The surface covered by the binder runs across several β-strands, their neighboring loops, and the C-terminal helix and tail of the target, a PemK/MazF family toxin from a type II toxin-antitoxin system of Gryllotalpicola. The binder was a helical miniprotein of 65 residues. All structures and effects described here were computed with a structural model and, though plausible, have not been checked by experiment.

Target sequence: MGVLAVGEIVAVDFPFTDGSRLKRRPAMVVASMTRGDAVVSYITSQPQPGSVLLPSRFVSTTGGGLPLDSFIRPEKLYTVGPSAVVRRLGEADRRVVHEVLARLRELFTPR

Starting binder sequence: MIKEIKSAEELKALLILVSRQPIYSDKDKSEEEYKKELELFEEAKESVKKFGIDPEEFLKWFFKN

Structure prediction before any mutation:
Amino acid sequence: MGVLAVGEIVAVDFPFTDGSRLKRRPAMVVASMTRGDAVVSYITSQPQPGSVLLPSRFVSTTGGGLPLDSFIRPEKLYTVGPSAVVRRLGEADRRVVHEVLARLRELFTPR
Amino acid sequence: MIKEIKSAEELKALLILVSRQPIYSDKDKSEEEYKKELELFEEAKESVKKFGIDPEEFLKWFFKN
């Protein structure tokens, strides 16, 4: 798997809480790391307070895209290795990426 | 405490730091994966210190809120 770039939308296999199976979900890359690892923010179909709207039209279709409007949970951060990334779905519009990064800056700054 | 994140490098360091799982959290984790995760977590803690951040205090604050 090539280097993941900030703003890429990827399909990731996440472990279930009981550890017996994997749950495949989209996620946005928010940091690339050495050796192919990345930090991703979880993406859900359910709107929630603090989530960032990601319209499906704002994701490029080079890897099949994203079929439904979705919501990025910036605070739901995970480190994923190359083996957990099932495939690259596309790249998110820069405006959405900048909003997610702004939310992360807010999360790391005390009020 | 962080007053303002001034660079992409600082943001990246913090993202890496907060995204680490507990080192022994995966039942199927190999010994090699465990050692890699430990090294990466320690590297992440060191990387934030150059920005004046105490990694232990920051993690305690972040996960409490």
């Amino acid at each position: 798997m090539g280097v993941l770039a900030v703003g890429e939308i990827v399909a990731v296999d996440f472990p279930f809480t009981d550890g017996s199976r994997l749950k495949r979900r989209p996620a946005m890359v928010v940091a690339s790391m050495t050796r192919g690892d990345a930090v991703v923010s979880y993406i859900t179909s359910q709107p929630q307070p603090g989530s960032v709207l990601l319209p499906s039209r704002f994701v490029s279709t080079t890897g099949g895209g994203l079929p439904l409007d979705s919501f990025i949970r910036p605070e739901k951060l995970y480190t994923v290795g190359p083996s957990a990334v099932v495939r690259r779905l596309g790249e998110a519009d820069r405006r959405v990426v900048h909003e997610v990064l702004a939310r992360l800056r807010e999360l790391f700054t005390p009020r | 405490m962080i007053k303002e994140i001034k660079s992409a490098e600082e943001l990246k360091a913090l993202l890496i730091l907060v995204s680490r799982q507990p080192i022994y959290s995966d039942k199927d984790k190999s010994e090699e994966e465990y050692k890699k995760e430990l090294e990466l977590f320690e590297e992440a803690k060191e990387s934030v210190k150059k920005f004046g951040i105490d990694p232990e205090e920051f993690l305690k604050w972040f996960f409490k809120n």

Each variant was made from the best design so far and compared with it, and all mutations were in the binder. The starting design could not be placed on the target with confidence.

The first variant, Ile5→Arg/Leu11→Ile, altered the N-terminal loop and helix 1, where neither original residue had assignable contacts. It ranked lower and was discarded. Its position on the target was also uncertain, so no contact explained the difference.

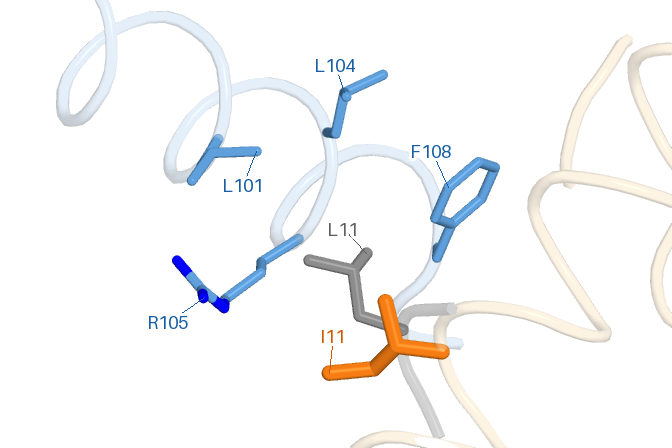
Leu11→Ile near target Leu101, Leu104, Arg105 and Phe108, with the old side chain in gray, the new one in orange and target residues in blue. Each close-up shows one of several predicted models, with close polar atoms joined by dashes; a bond that most other predictions lack is treated as absent in the text.

Lys3→Arg/Phe62→Leu kept a positive charge in the N-terminal loop and removed an aromatic ring from helix 3, again at positions without known partners. The pair was predicted to be damaging. No reliable binding mode emerged to show why, and the starting design was retained.

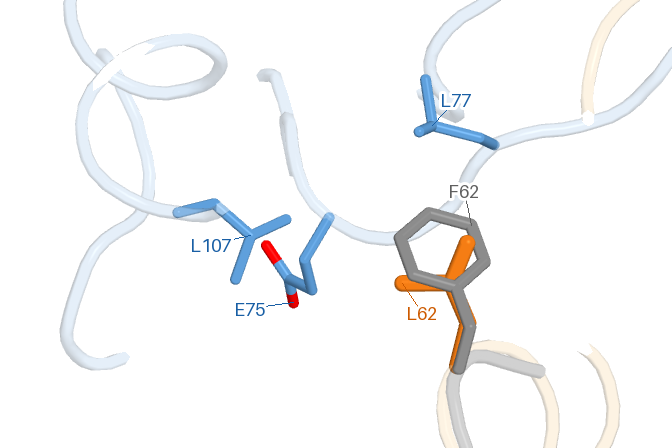
Phe62→Leu near target Glu75, Leu77 and Leu107, with the old binder superimposed on the new pose.

Leu15→Ile/Lys36→Glu changed the branching of a side chain in helix 1 and reversed a charge in helix 2. Neither old residue had defined contacts. This variant ranked higher and became the best design so far. The binder now had a defined position, with Ile15 against target Ala31, Val39, Leu104 and Phe108, and Glu36 in a salt bridge with target Arg35. Isoleucine plausibly suited this nonpolar patch, and glutamate attracted an arginine that lysine would repel, but their contributions could not be separated.

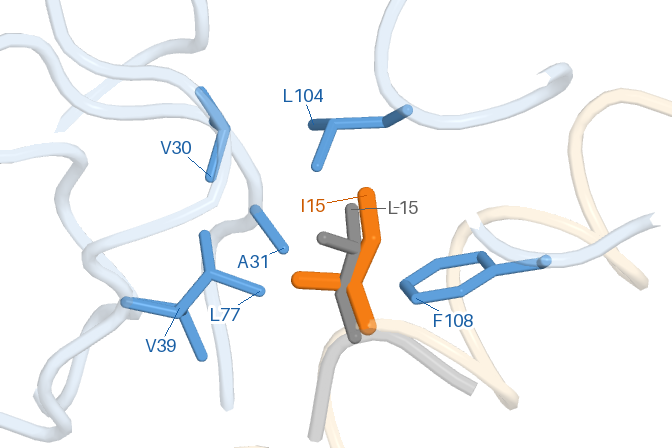
Leu15→Ile among target Ala31, Val39, Leu77, Leu104 and Phe108.

Leu11→Met replaced a residue that lay against Leu101, Leu104, Arg105 and Phe108 of the target helix. It was predicted to weaken binding greatly and was dropped. The binder could no longer be placed reliably. Methionine is about as large as leucine but unbranched and more flexible, which suggested that this site depended on shape as well as hydrophobicity.

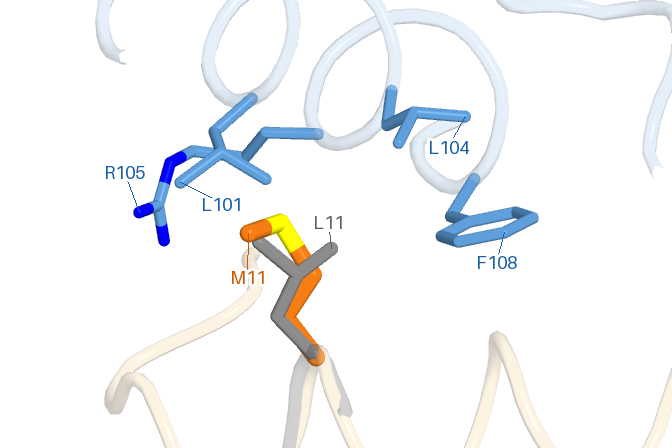
Leu11→Met beside target Leu101, Leu104, Arg105 and Phe108.

Ser19→Met lengthened a helix 1 residue that touched target Val39 and hydrogen-bonded through its backbone to target Thr79. The mutation was predicted to be highly advantageous and was carried forward. Met19 kept the Val39 contact and reached target Leu77 and Tyr78, probably burying nonpolar surface that serine was too short to cover. Binder Ile2 also gained a contact with target Pro110. The improvement came despite the loss of the Thr79 bond, a hydrogen bond from binder Lys12 to the target Ser32 backbone, and the packing of binder Leu14 and Ile15 against target Phe108 and Leu104, respectively.

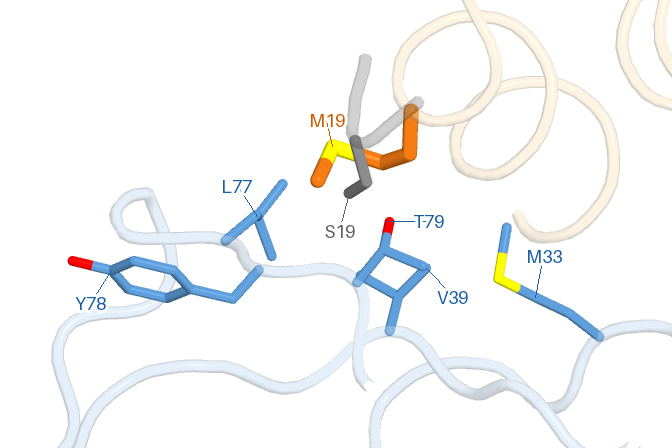
Ser19→Met near target Met33, Val39, Leu77, Tyr78 and Thr79.

Ile15→Trp put a large ring system in place of the side chain nestled against target Val39 and Phe108. This variant ranked far lower, and Ile15 stayed. The binding mode became uncertain, most likely because the indole did not fit a space suited to isoleucine.

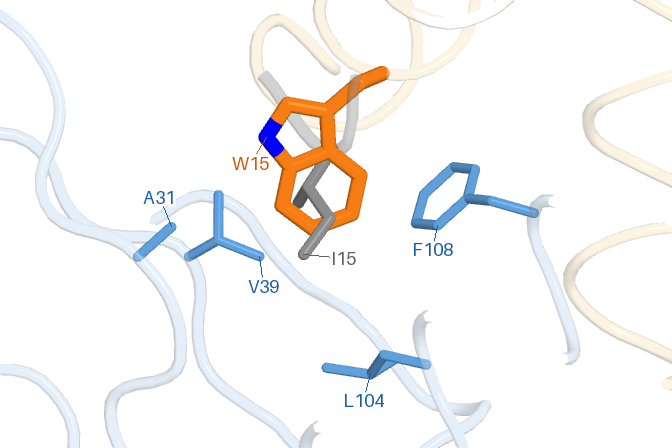
Ile15→Trp among target Ala31, Val39, Leu104 and Phe108.

In Val18→Ala/Leu40→Gln, the helix 1 valine had rested against target Phe108, while the helix 2 leucine had only grazed target Thr34 and Arg35. Together the mutations were predicted to be severely damaging and were not kept. Ala18 still touched Phe108, and Gln40 brushed Thr34 alone. Alanine may have covered the ring less fully, although neither mutation was tested by itself.

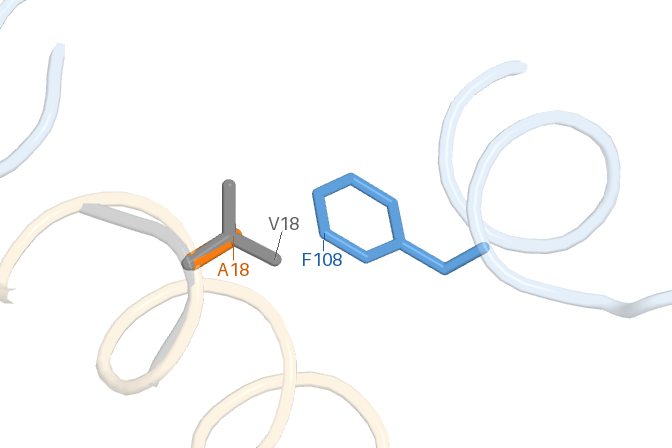
Val18→Ala beside target Phe108.

Leu40→Asp placed a negative charge on the same leucine position, at the fringe of target Thr34 and Arg35. It was predicted to be tolerated, with essentially no change in rank, and Leu40 was retained. Asp40 formed a salt bridge with Arg35. The cost of stripping water from the charges may have offset the attraction, particularly as binder Glu36 already offered that arginine a partner.

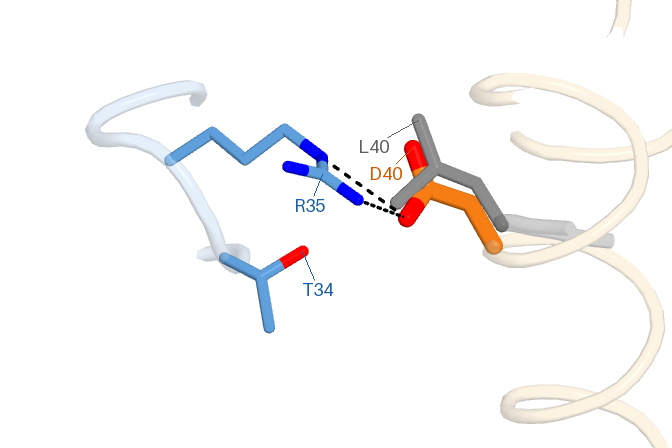
Leu40→Asp near target Thr34 and Arg35.

Ile2→Tyr/Trp61→Tyr changed two residues facing the target's tail. Ile2 contacted target Pro110, and Trp61, in helix 3, spanned target Phe108, Thr109 and Pro110. The variant ranked lower and was set aside. Tyr2 only skimmed Thr109 and Pro110, Tyr61 retained Pro110 alone, and binder Met1 lost its contact with that proline. Thinner coverage of the tail was a likely cause, though either mutation could have been responsible.

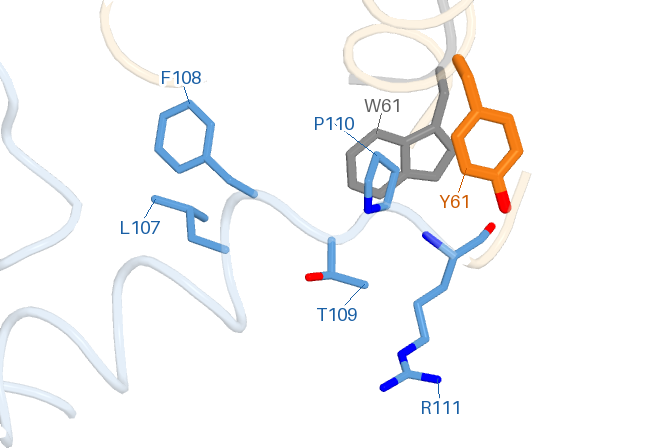
Trp61→Tyr near target Leu107, Phe108, Thr109, Pro110 and Arg111.

Lys3→Met removed the charge from a loop residue in marginal contact with target Thr109. The ranking was about the same, so the best design so far stood. Met3 settled against target Pro110 while binder Ile2 lost that contact, apparently exchanging one nonpolar partner for another.

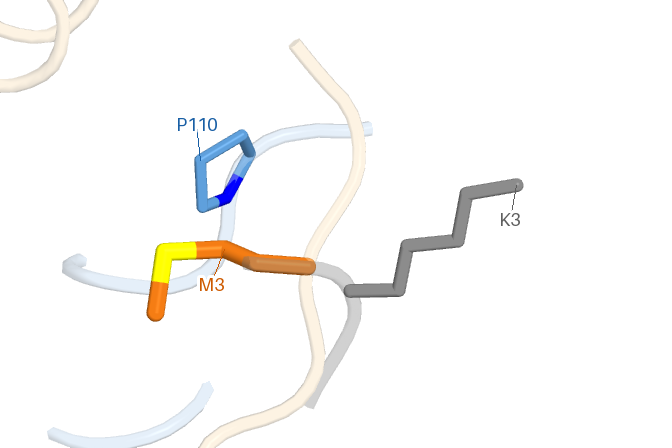
Lys3→Met beside target Pro110.

Ile2→Met/Glu43→Ala altered the isoleucine next to target Pro110 and a helix 2 glutamate with no persistent target contact. The combination was predicted to weaken binding and was rejected. Met2 lay against target Arg111 instead, binder Met1 lost Pro110, and Ala43 made no steady contact. Uncovering the proline may have been costly, but an effect of Ala43 within the binder could not be excluded.

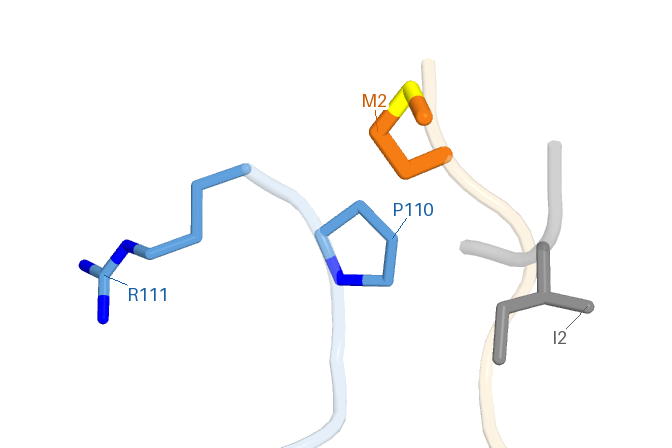
Ile2→Met near target Pro110 and Arg111, with the old binder superimposed on the new pose.

Leu14→Met changed a helix 1 residue that now made only glancing contact with target Phe108. It ranked far lower and was not adopted. Met14 did press against Phe108, but binder Met1 and Ile2 both lost target Pro110. Leucine may have helped to organize the binder's N-terminal region, a role that its slight target contact would not reveal.

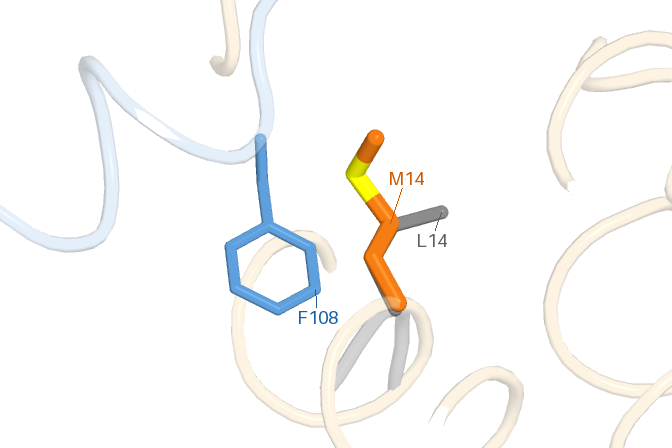
Leu14→Met beside target Phe108.

Leu11→Trp/Val18→Trp enlarged two helix 1 residues. Leu11 contacted target Leu104, Arg105 and Phe108, and Val18 also met Phe108. A large loss of binding was predicted, and both original residues were kept. The model found no dependable placement for this variant. Two indoles probably crowded the area around Phe108, though the pair did not show whether one would have been enough to do so.

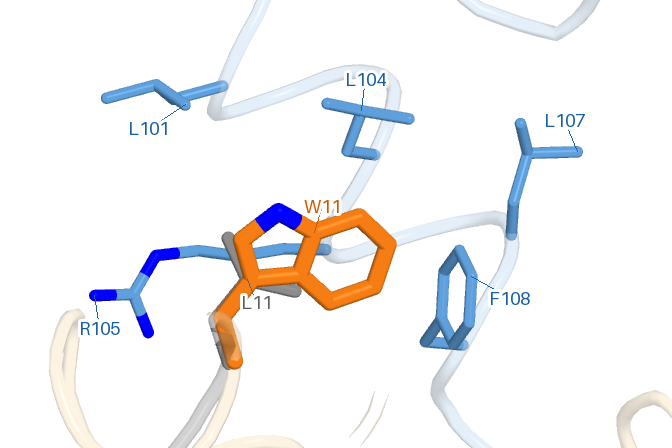
Leu11→Trp near target Leu101, Leu104, Arg105 and Phe108, with the variant superimposed on the earlier design's pose.

Ile5→Leu/Leu14→Asn involved a loop isoleucine that lay against target Arg105 and Phe108 and hydrogen-bonded to Arg105 through its backbone, together with the leucine at the edge of Phe108. This pair was predicted to be very damaging and was discarded. No contacts could be assigned with confidence. A polar asparagine, which also favors helices less than leucine does, would be expected to disturb any structural role of position 14, but the altered branching at position 5 may have contributed.

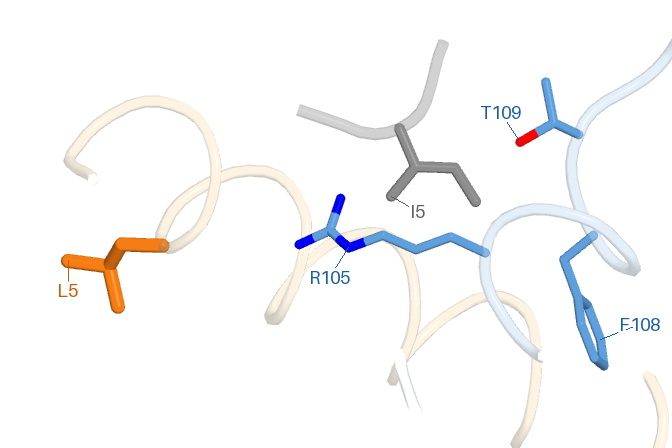
Ile5→Leu near target Arg105, Phe108 and Thr109, with the variant superimposed on the earlier design's pose.

Phe58→Tyr/Phe62→Lys replaced two helix 3 rings that both touched target Phe108. The variant was predicted to strengthen binding and became the best design so far. Tyr58 kept the Phe108 contact, added target Pro110 and formed a hydrogen bond to the Phe108 backbone. Lys62 also lay against Phe108, presumably through the aliphatic part of its side chain. Adding a hydrogen bond while preserving the packing was a plausible source of the gain, although neither mutation was isolated.

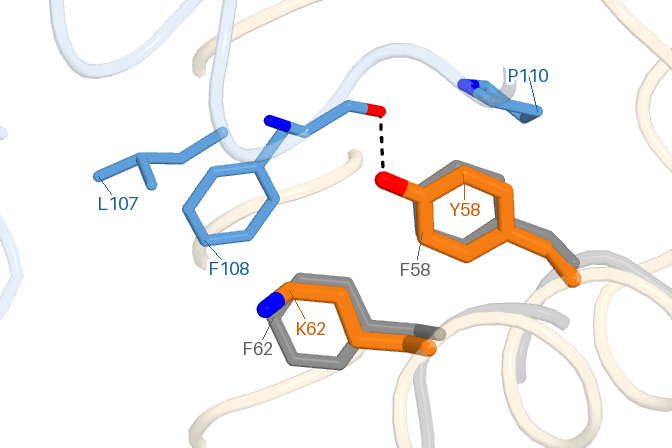
Phe58→Tyr/Phe62→Lys near target Leu107, Phe108 and Pro110.

Ile2→Ser/Leu40→Asp made two nonpolar residues polar. In this background, Ile2 contacted target Pro110 and Leu40 rested against target Arg35. The result ranked lower and was dropped. Asp40 again formed a salt bridge with Arg35, and binder Glu36 gained packing against that arginine, but Ser2 merely brushed target Arg111 and binder Met1 lost Pro110. Since Asp40 had been tolerated earlier, the exposed proline was the likelier cause, though the background had changed in between.

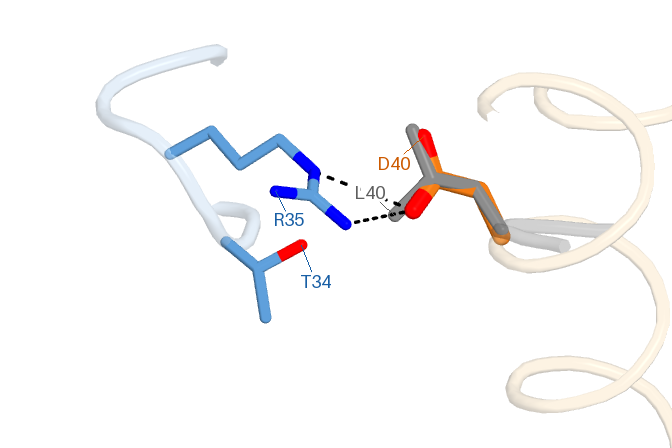
Leu40→Asp beside target Thr34 and Arg35.

Lys3→Gly/Ile23→Leu altered two loop residues, the first in faint contact with target Thr109 and the second without a lasting target partner. The pair was predicted to be damaging and was not retained. Contacts at both positions were much as before, yet binder Met1 lost target Pro110 and binder Arg20 lost its hydrogen bonds to target Thr34. Glycine may have loosened the N-terminal loop, or Leu23 may have shifted the nearby end of helix 1.

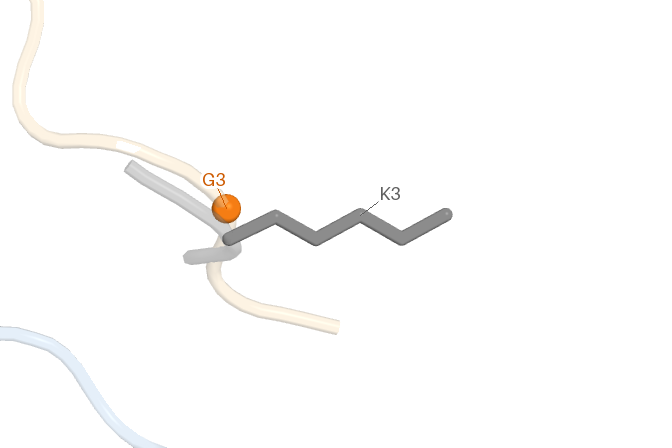
Close-up of Lys3→Gly, with no target residue near enough to be drawn.

Arg20→Leu replaced a helix 1 residue that lay against target Met33, hydrogen-bonded to the backbone and side chain of target Thr34, and formed a salt bridge with target Asp37. Binding was predicted to weaken, and Arg20 was kept. Leu20 preserved only the Met33 contact. Leucine could evidently stand in for the nonpolar stem of arginine but not for its charged, hydrogen-bonding tip.

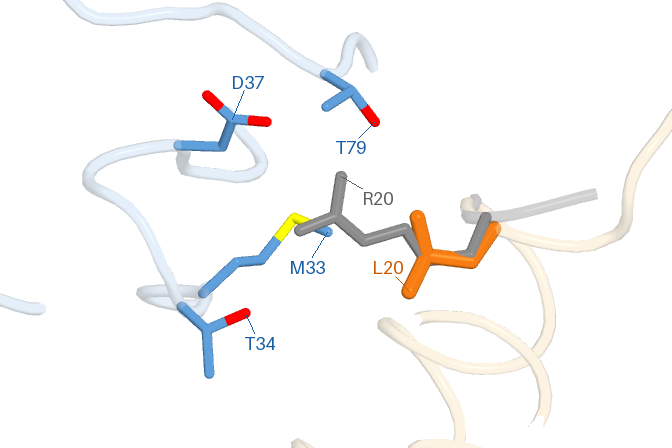
Arg20→Leu near target Met33, Thr34, Asp37 and Thr79.

The best design overall carried Leu15→Ile/Ser19→Met/Lys36→Glu/Phe58→Tyr/Phe62→Lys. It ranked far higher than the starting design, and its interface was predicted with confidence.

Final binder sequence: MIKEIKSAEELKALIILVMRQPIYSDKDKSEEEYKEELELFEEAKESVKKFGIDPEEYLKWKFKN

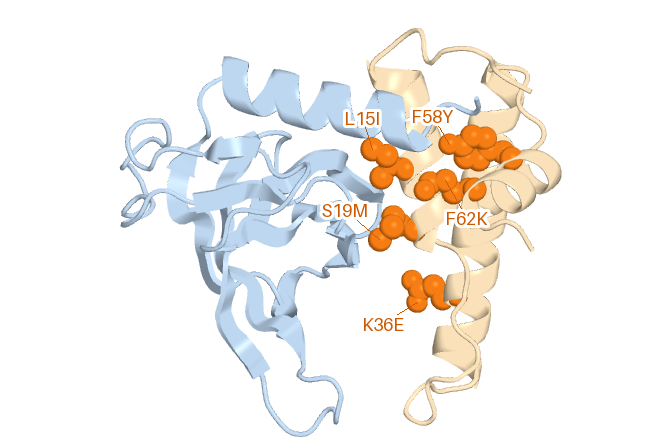
The final complex, with the target in pale blue, the binder in pale orange and side chains that differ from the starting design as orange spheres.

On this target, the predictions favored a close nonpolar fit around Phe108, which was surrounded by binder Ile5, Leu11, Ile15, Val18, Tyr58, Trp61 and Lys62. They favored medium-sized, branched side chains in helix 1, specifically leucine at 11 and 14 and isoleucine at 15, along with a long hydrophobic side chain at 19 to reach target Val39, Leu77 and Tyr78. The preferred designs covered target Pro110 with nonpolar N-terminal residues and aromatic rings at 58 and 61, with Tyr58 also bonding to the target backbone. At the polar edge they had arginine at 20 for target Thr34 and Asp37, and glutamate at 36 for target Arg35. The support for positions 5, 18, 36, 58, 61 and 62 rested on contacts and paired mutations only.

The predictions argued against tryptophan within the helix 1 contact face, methionine in place of Leu11 or Leu14, removal of the Arg20 charge, and changes that uncovered target Pro110. Neither an extra salt bridge from position 40 nor a nonpolar side chain at position 3 brought a predicted benefit.